Reshaping a nanobody against an HMA domain

The target is an HMA domain-containing protein from unclassified Acidobacteriota, possibly just one domain of it: MSRFTHLLATLGFRRVVPGREEMTATALLADREFLVPNMVCEGCAEKIAGALTSMPGVREITSKVAKKRIRVRYEPGKVQEHQLKDALTKIGFTALDAPENT

The starting binder is this nanobody: QVQLQESGGGLVQAGGSLRLSCAASGSIYRINGMGWYRQAPGKQRELVAAIYSKGTTHYANSVKGRFTISRDNAANTVYLQMNSLKPEDTAVYYCNVFALDSPYYGLRYWGQGTQVTVSS

Co-folded model of the target and the binder:
């Protein structure tokens, strides 16, 4: 067992176990960052998190209000990128592509 | 860091009742949603019931009228009352919680699962 597996546990990443420990699915997650120009306050970030929570494939959400960015980690087998964008549009937020290398 | 403590599973006769509980503890700013999923052998995991922070509930069609989800906000605990149990309800039931540790960061947590077995 590698030291990296141990380090992840010590950082507080408690993983879901769908009946098998090797089925944590962390290696199969998509990781996307979106620019959300009209996310202007903490309340906006909370509303965005609320909209994405109803999609079971969404695993992790990070919001940086000052930079107008959200980061979403999700299971691509359960939810697609366009569904994330559509969910935000329904509650009045625009999500634009924000590739990590830019 | 959120920990989930599940309880209430077991063996029950058809027509019987069980109540599942799941308590969330740890560093919690807000819980956006809590719910229960189940997985029977050889089947995909399916949503059973969910309850959201505004009190809205959702149920799978197969359990409507028999199962009731509720939560105790002060204890960060979700309950699933399962009545009129049938053998096809036999599965491992998983608590699911989406919790924020700040306005800026949220993570989905799953319980370890509790076995529910309904005998005929």
């Amino acid at each position: 067992m590698s030291r990296f597996t141990h380090l992840l546990a010590t950082l507080g990443f408690r993983r879901v176990v769908p009946g098998r420990e090797e089925m944590t699915a962390t290696a199969l997650l998509a990781d996307r960052e979106f620019l959300v120009p009209n996310m202007v306050c903490e309340g906006c970030a909370e509303k965005i998190a609320g909209a994405l929570t109803s999609m079971p494939g969404v695993r992790e959400i990070t919001s940086k209000v000052a930079k107008k960015r959200i980061r979403v980690r999700y299971e691509p087998g359960k939810v697609q990128e366009h569904q994330l964008k559509d969910a935000l549009t329904k509650i009045g937020f625009t999500a634009l592509d924000a590739p990590e290398n830019t | 860091q959120v920990q989930l403590q599940e309880s209430g599973g077991g063996l029950v006769q058809a027509g019987g009742s069980l109540r599942l509980s799941c308590a969330a503890s740890g560093s919690i700013y807000r819980i956006n949603g809590m719910g229960w999923y189940r997985q029977a052998p050889g089947k995909q995991r399916e949503l059973v019931a969910a309850i959201y922070s505004k009190g809205t509930t959702h149920y799978a069609n197969s359990v409507k009228g028999r199962f009731t989800i509720s939560r105790d906000n002060a204890a960060n605990t979700v309950y699933l009352q399962m009545n009129s149990l049938k053998p096809e309800d036999t599965a491992v039931y998983y608590c699911n919680v989406f919790a924020l540790d700040s306005p800026y960061y949220g993570l989905r947590y799953w319980g370890q699962g509790t076995q529910v077995t309904v005998s005929s």

The site on the target includes a helix running from Glu42 to Thr53, a loop around Pro56, and a strand from Arg59 to Ser63. The nanobody's CDR1 faces the helix, while its CDR3 lies along the strand, pairing backbone to backbone. Numbering is sequential along each chain, with no antibody scheme applied.

None of these nanobodies has been made or assayed, so every structure and outcome is a prediction. Each step mutates the baseline, the best nanobody so far.

What happens with G33M, where the CDR1 glycine only grazes the target's Thr53? The variant is predicted to bind more tightly and becomes the baseline. Met33 rests against Thr53, and the nanobody settles a little differently. A flexible, nonpolar side chain probably fills space that glycine leaves empty.

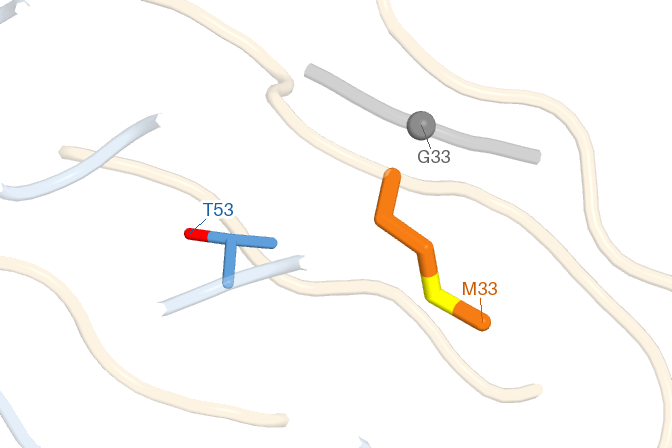
G33M beside the target's Thr53, with the old residue in gray, the new one in orange and target residues in blue. Dashes in these pictures mark polar contacts in a single prediction; the discussion ignores those that don't recur across predictions.

How about F98I+Y105I+G106S in CDR3? Phe98 touches the target's Thr53, Val58 and Ile61, Tyr105 hydrogen-bonds to its Glu60, and Gly106 pairs with its Ile61 backbone. By the model, this variant is far less likely to bind, and it is dropped. No reliable complex emerges to inspect. Losing the phenylalanine ring or crowding the strand could each be responsible.

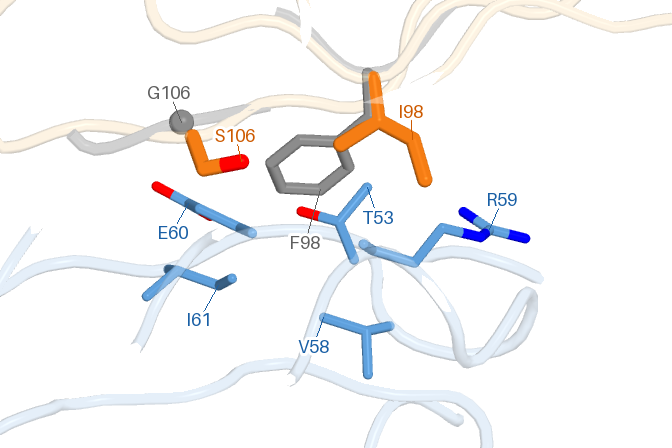
F98I and G106S laid onto the baseline's pose, near the target's Thr53, Val58 and Ile61.

What does R30K+Y104L do? Arg30 forms a salt bridge with the target's Glu46. Tyr104 hydrogen-bonds to the target's Glu42, touches Val65 and pairs with the Ser63 backbone. Predicted affinity is higher, and both mutations are carried forward. In an adjusted pose, Lys30 keeps the salt bridge, while Leu104 keeps the backbone pairing and leans on Glu42. The tyrosine's hydroxyl thus seems dispensable, though neither mutation can be credited alone.

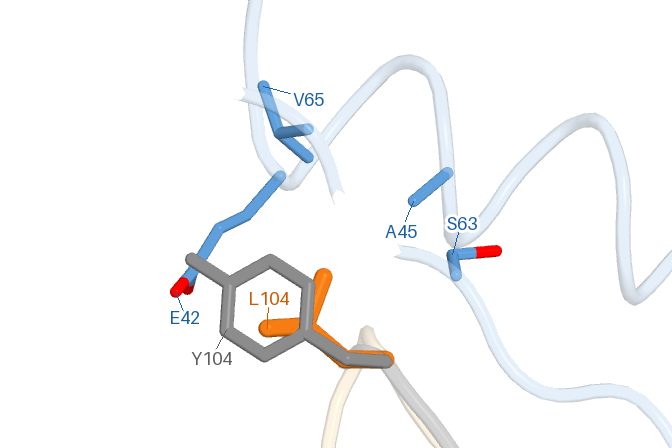
Y104L among the target's Glu42, Ala45, Ser63 and Val65.

And D101L+P103K+Y105M? Asp101 has no lasting contact with the target, Pro103 touches its Glu42, and Tyr105 hydrogen-bonds to its Glu60 and lies against Thr62. The variant outperforms the baseline in silico and replaces it. Leu101 still makes no steady contact, Lys103 reaches both Glu42 and Glu46, and Met105 keeps only Thr62. As the binder moves, its Leu100 meets Glu46 and its Arg108 gains a hydrogen bond to the target's Leu52 backbone. Removing a negative charge and adding a positive one plausibly suits this acidic surface, although no new salt bridge appears.

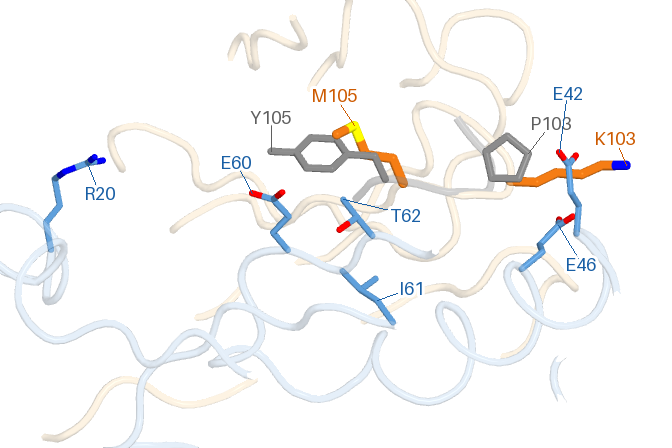
Y105M and P103K with the target's Glu42, Glu46, Glu60 and Thr62.

What follows from L107I+R108I? Leu107 lies against the target's Glu60. Arg108 hydrogen-bonds to the target's backbone at Leu52, Thr53, Met55, Pro56 and Val58, and pairs main chain to main chain with Arg59. The pair is predicted to bind much more weakly and is set aside. The model cannot place it with confidence. Arginine's guanidinium group suits the carbonyl oxygens exposed where a helix ends, and isoleucine's side chain offers them nothing, making position 108 the likelier cause.

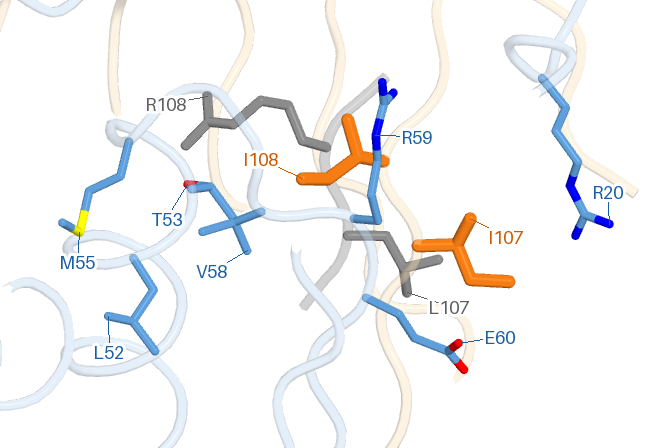
R108I and L107I near the target's Leu52, Thr53, Met55, Val58 and Glu60.

Where does M33Y+L104H lead? Met33 touches the target's Thr53, and Leu104 touches its Glu42 while pairing with Ser63. Predicted affinity is far lower, so the baseline stands. Tyr33 reaches Thr53 and Ser54, and His104 hydrogen-bonds to Glu42 with the pairing intact. However, the binder's Tyr52 loses Thr53 and its Lys103 loses Glu42. The rings may displace their neighbors, but the contacts do not clearly account for so large a fall.

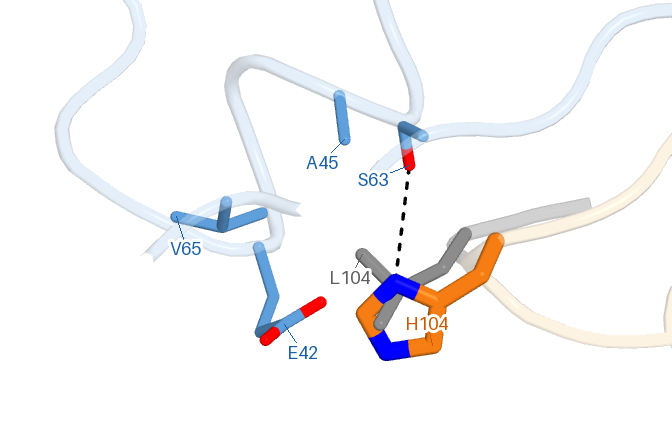
L104H with the target's Glu42, Ala45, Ser63 and Val65.

What about K30N+L100W? Both old residues meet the target's Glu46, Lys30 through a salt bridge and Leu100 through side-chain contact. This variant badly underperforms in silico and is not kept. Asn30 finds no steady partner, and Trp100 sits against the target's Ala49 and Ile61. The binder's Tyr29 also lets go of Glu46, and its Met33 of Thr53. Loss of the charge, the bulk of tryptophan, or both may pull CDR1 off the helix.

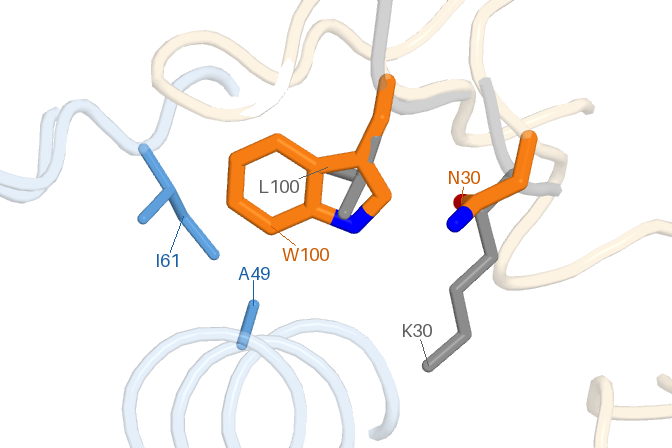
L100W and K30N, with the old binder laid onto the new pose, near the target's Ala49 and Ile61.

How does Y29F+L100H fare? Tyr29 hydrogen-bonds to the target's Glu46, and both it and Leu100 rest against that glutamate. The model rates the variant much less likely to bind, and it is discarded. No dependable pose is found. Phenylalanine lacks the hydroxyl for the hydrogen bond, and histidine puts a polar ring in leucine's place, so either could disturb the grip on Glu46.

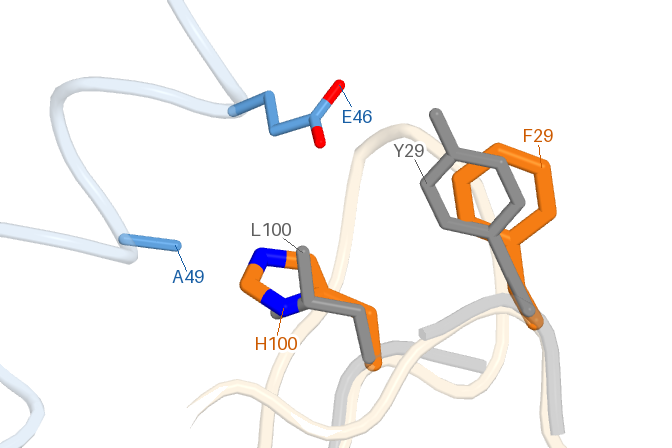
L100H and Y29F laid onto the baseline's pose, beside the target's Glu46 and Ala49.

What is the effect of L107T+R108H, at the leucine beside the target's Glu60 and the arginine bonded to its loop backbone? Binding is predicted to be far weaker, leaving the baseline unchanged. The complex is too uncertain to read. Histidine can donate hydrogen bonds, but it is short and mostly uncharged, so it probably cannot span the carbonyls that arginine reaches.

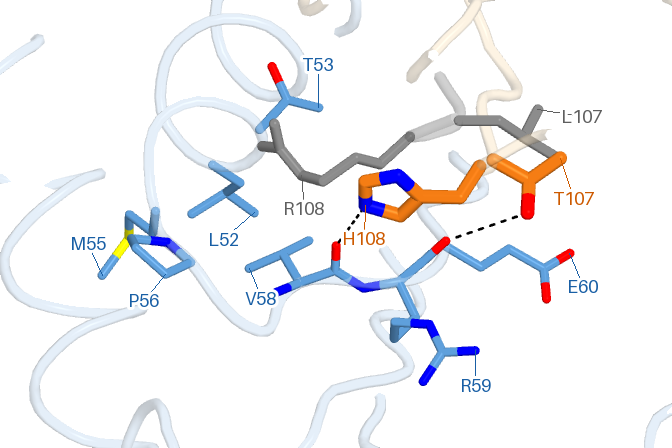
R108H and L107T with the target's Thr53, Met55, Pro56, Val58 and Glu60.

And F98T+L107I, where Phe98 touches the target's Thr53 and Leu107 its Glu60? Predicted affinity is much lower, and neither mutation is retained. Thr98 still meets Thr53, while Ile107 only brushes the target. The nanobody changes position, and its Asn32 and Met33 both lose Thr53. The large ring at 98 may be what seats CDR1 against the helix, although this step does not isolate it.

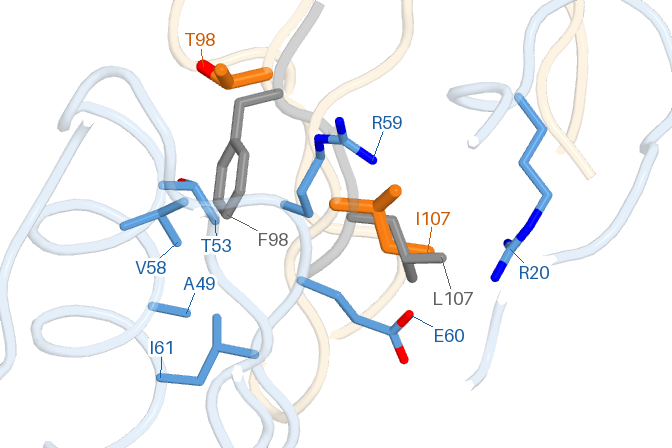
F98T and L107I near the target's Thr53, Val58, Glu60 and Ile61.

What does L104I do alone, given that Leu104 touches the target's Glu42 and pairs with Ser63? It is far less likely to bind, by the model, so leucine stays. Ile104 preserves both interactions and adds side-chain contact with Ser63, while the binder's Arg108 loses its bond to the target's Leu52. Those small differences hardly explain the result. Branching close to the backbone may fit poorly here, a feature that neither leucine nor the original tyrosine has.

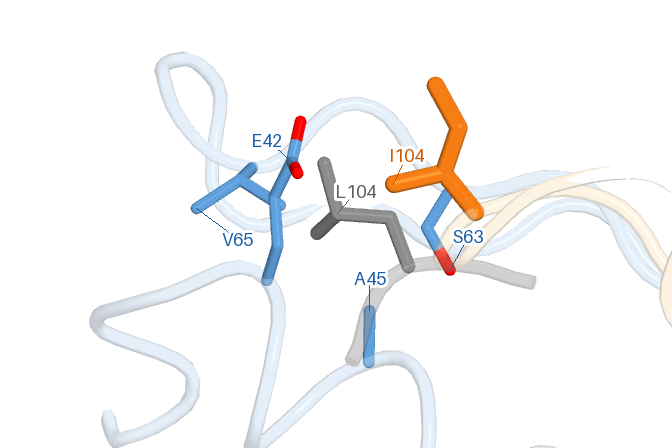
L104I among the target's Glu42, Ala45, Ser63 and Val65.

What comes of L107R, at the leucine lying against the target's Glu60? Predicted affinity is essentially unchanged, and the baseline remains. Arg107 forms a salt bridge with Glu60, and several framework residues pick up contact with the target's Met23. An exposed salt bridge may gain little because water already satisfies both charges.

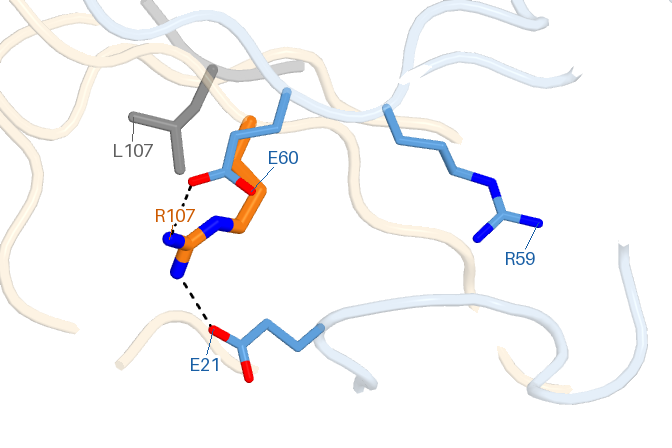
L107R with the target's Glu21, Arg59 and Glu60.

How does G106P+R108N turn out? Gly106 pairs with the target's Ile61, and Arg108 bonds to its loop backbone and Arg59. The variant falls far short of the baseline in silico and is dropped. It has no trustworthy pose. Proline lacks the backbone NH used in strand pairing, and asparagine is much shorter than arginine, so both are plausible causes.

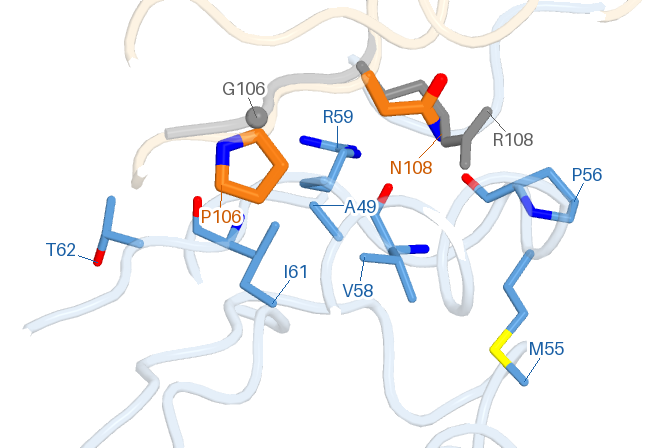
R108N and G106P laid onto the baseline's pose, near the target's Pro56, Val58, Arg59 and Ile61.

What about G106A+L107R+R108S, across the stretch that meets the target's Ile61, Glu60 and loop backbone, respectively? It is predicted to bind more weakly and is not adopted. Ala106 keeps the pairing with Ile61 and adds side-chain contact, Arg107 bridges to Glu60, and Ser108 still pairs with Arg59. The hydrogen bonds to the loop vanish, however, and the nanobody shifts, loosening its hold on the target's Thr53 and Pro56. Since L107R alone is neutral, the cost probably lies at 108 or 106. The surviving strand pairing may explain why the loss is milder than with other replacements of Arg108.

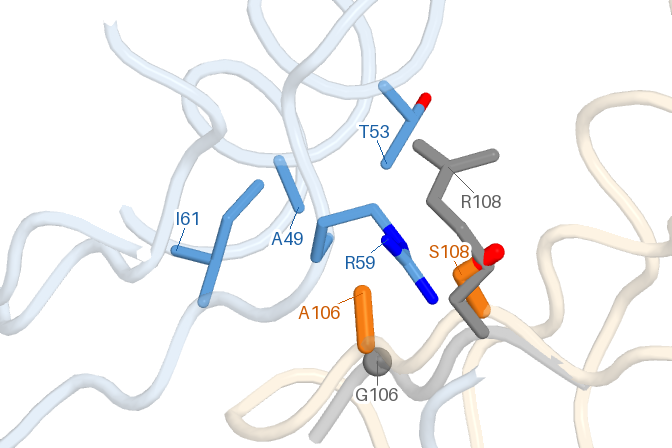
R108S and G106A, with the old binder laid onto the new pose, near the target's Thr53, Arg59 and Ile61.

What happens with K103Y, where the lysine touches the target's Glu42 and Glu46? Predicted affinity is far lower, and lysine is kept. Tyr103 hydrogen-bonds to Glu42 but no longer reaches Glu46. The binder's Leu104 also loses Glu42, and its Met105 loses the target's Thr62. A flexible, positive side chain probably suits the glutamates better than a bulky, neutral ring.

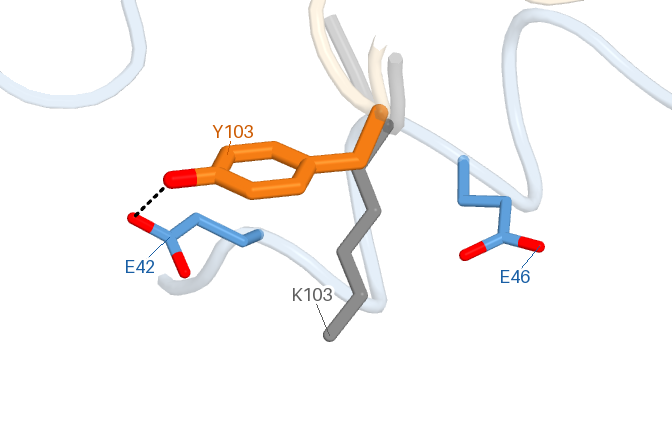
K103Y beside the target's Glu42 and Glu46.

And L107S, at the leucine next to the target's Glu60? The variant performs about the same in silico, so the baseline holds. Ser107 only skims the target's Arg59 and Glu60, and a few contacts elsewhere disappear. With leucine, arginine and serine all comparable, this side chain appears to contribute little.

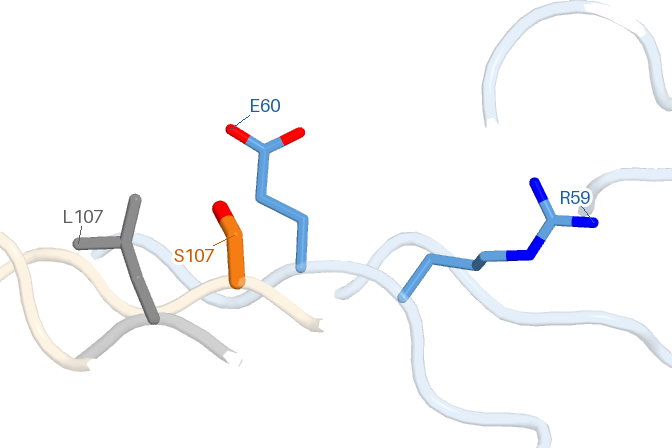
L107S with the target's Arg59 and Glu60.

The best design overall is therefore R30K+G33M+D101L+P103K+Y104L+Y105M. It has a confidently modelled interface and is predicted to bind far more tightly than the starting nanobody.

Its sequence is: QVQLQESGGGLVQAGGSLRLSCAASGSIYKINMMGWYRQAPGKQRELVAAIYSKGTTHYANSVKGRFTISRDNAANTVYLQMNSLKPEDTAVYYCNVFALLSKLMGLRYWGQGTQVTVSS

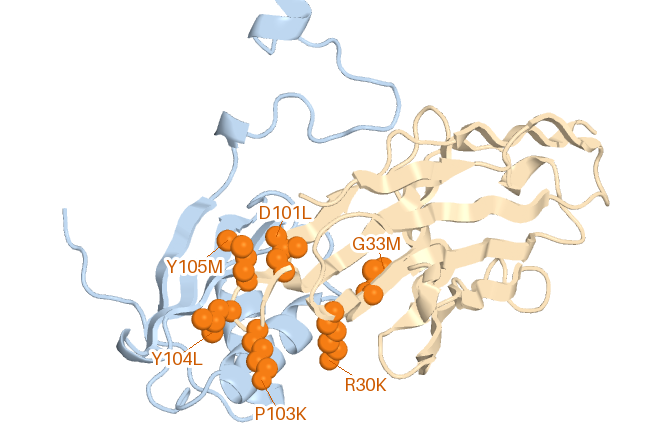
The whole final complex, with the target in pale blue, the binder in pale orange and the side chains that differ from the start as orange spheres.

So what does this target want from a binder? The predictions favor a CDR3 that pairs with the target's strand through Leu104, Gly106 and Arg108, with the arginine side chain reaching the backbone carbonyls of the neighboring loop. At the target's Glu42 and Glu46, they favor long, positive side chains at binder positions 30 and 103, supported by the Tyr29 hydroxyl and Leu100. Around the target's Thr53, they favor the nonpolar bulk of Met33 and Phe98 alongside the Asn32 hydrogen bond. Position 107 is tolerant, and 105 can do without a hydrogen bond.

The clearest things to avoid, by the model, are isoleucine at 104 and tyrosine at 103. Replacing Arg108, shrinking Phe98, removing the charge at 30, putting proline at 106 and placing rings at 33 or 100 also look unfavorable, though each appears only alongside other mutations.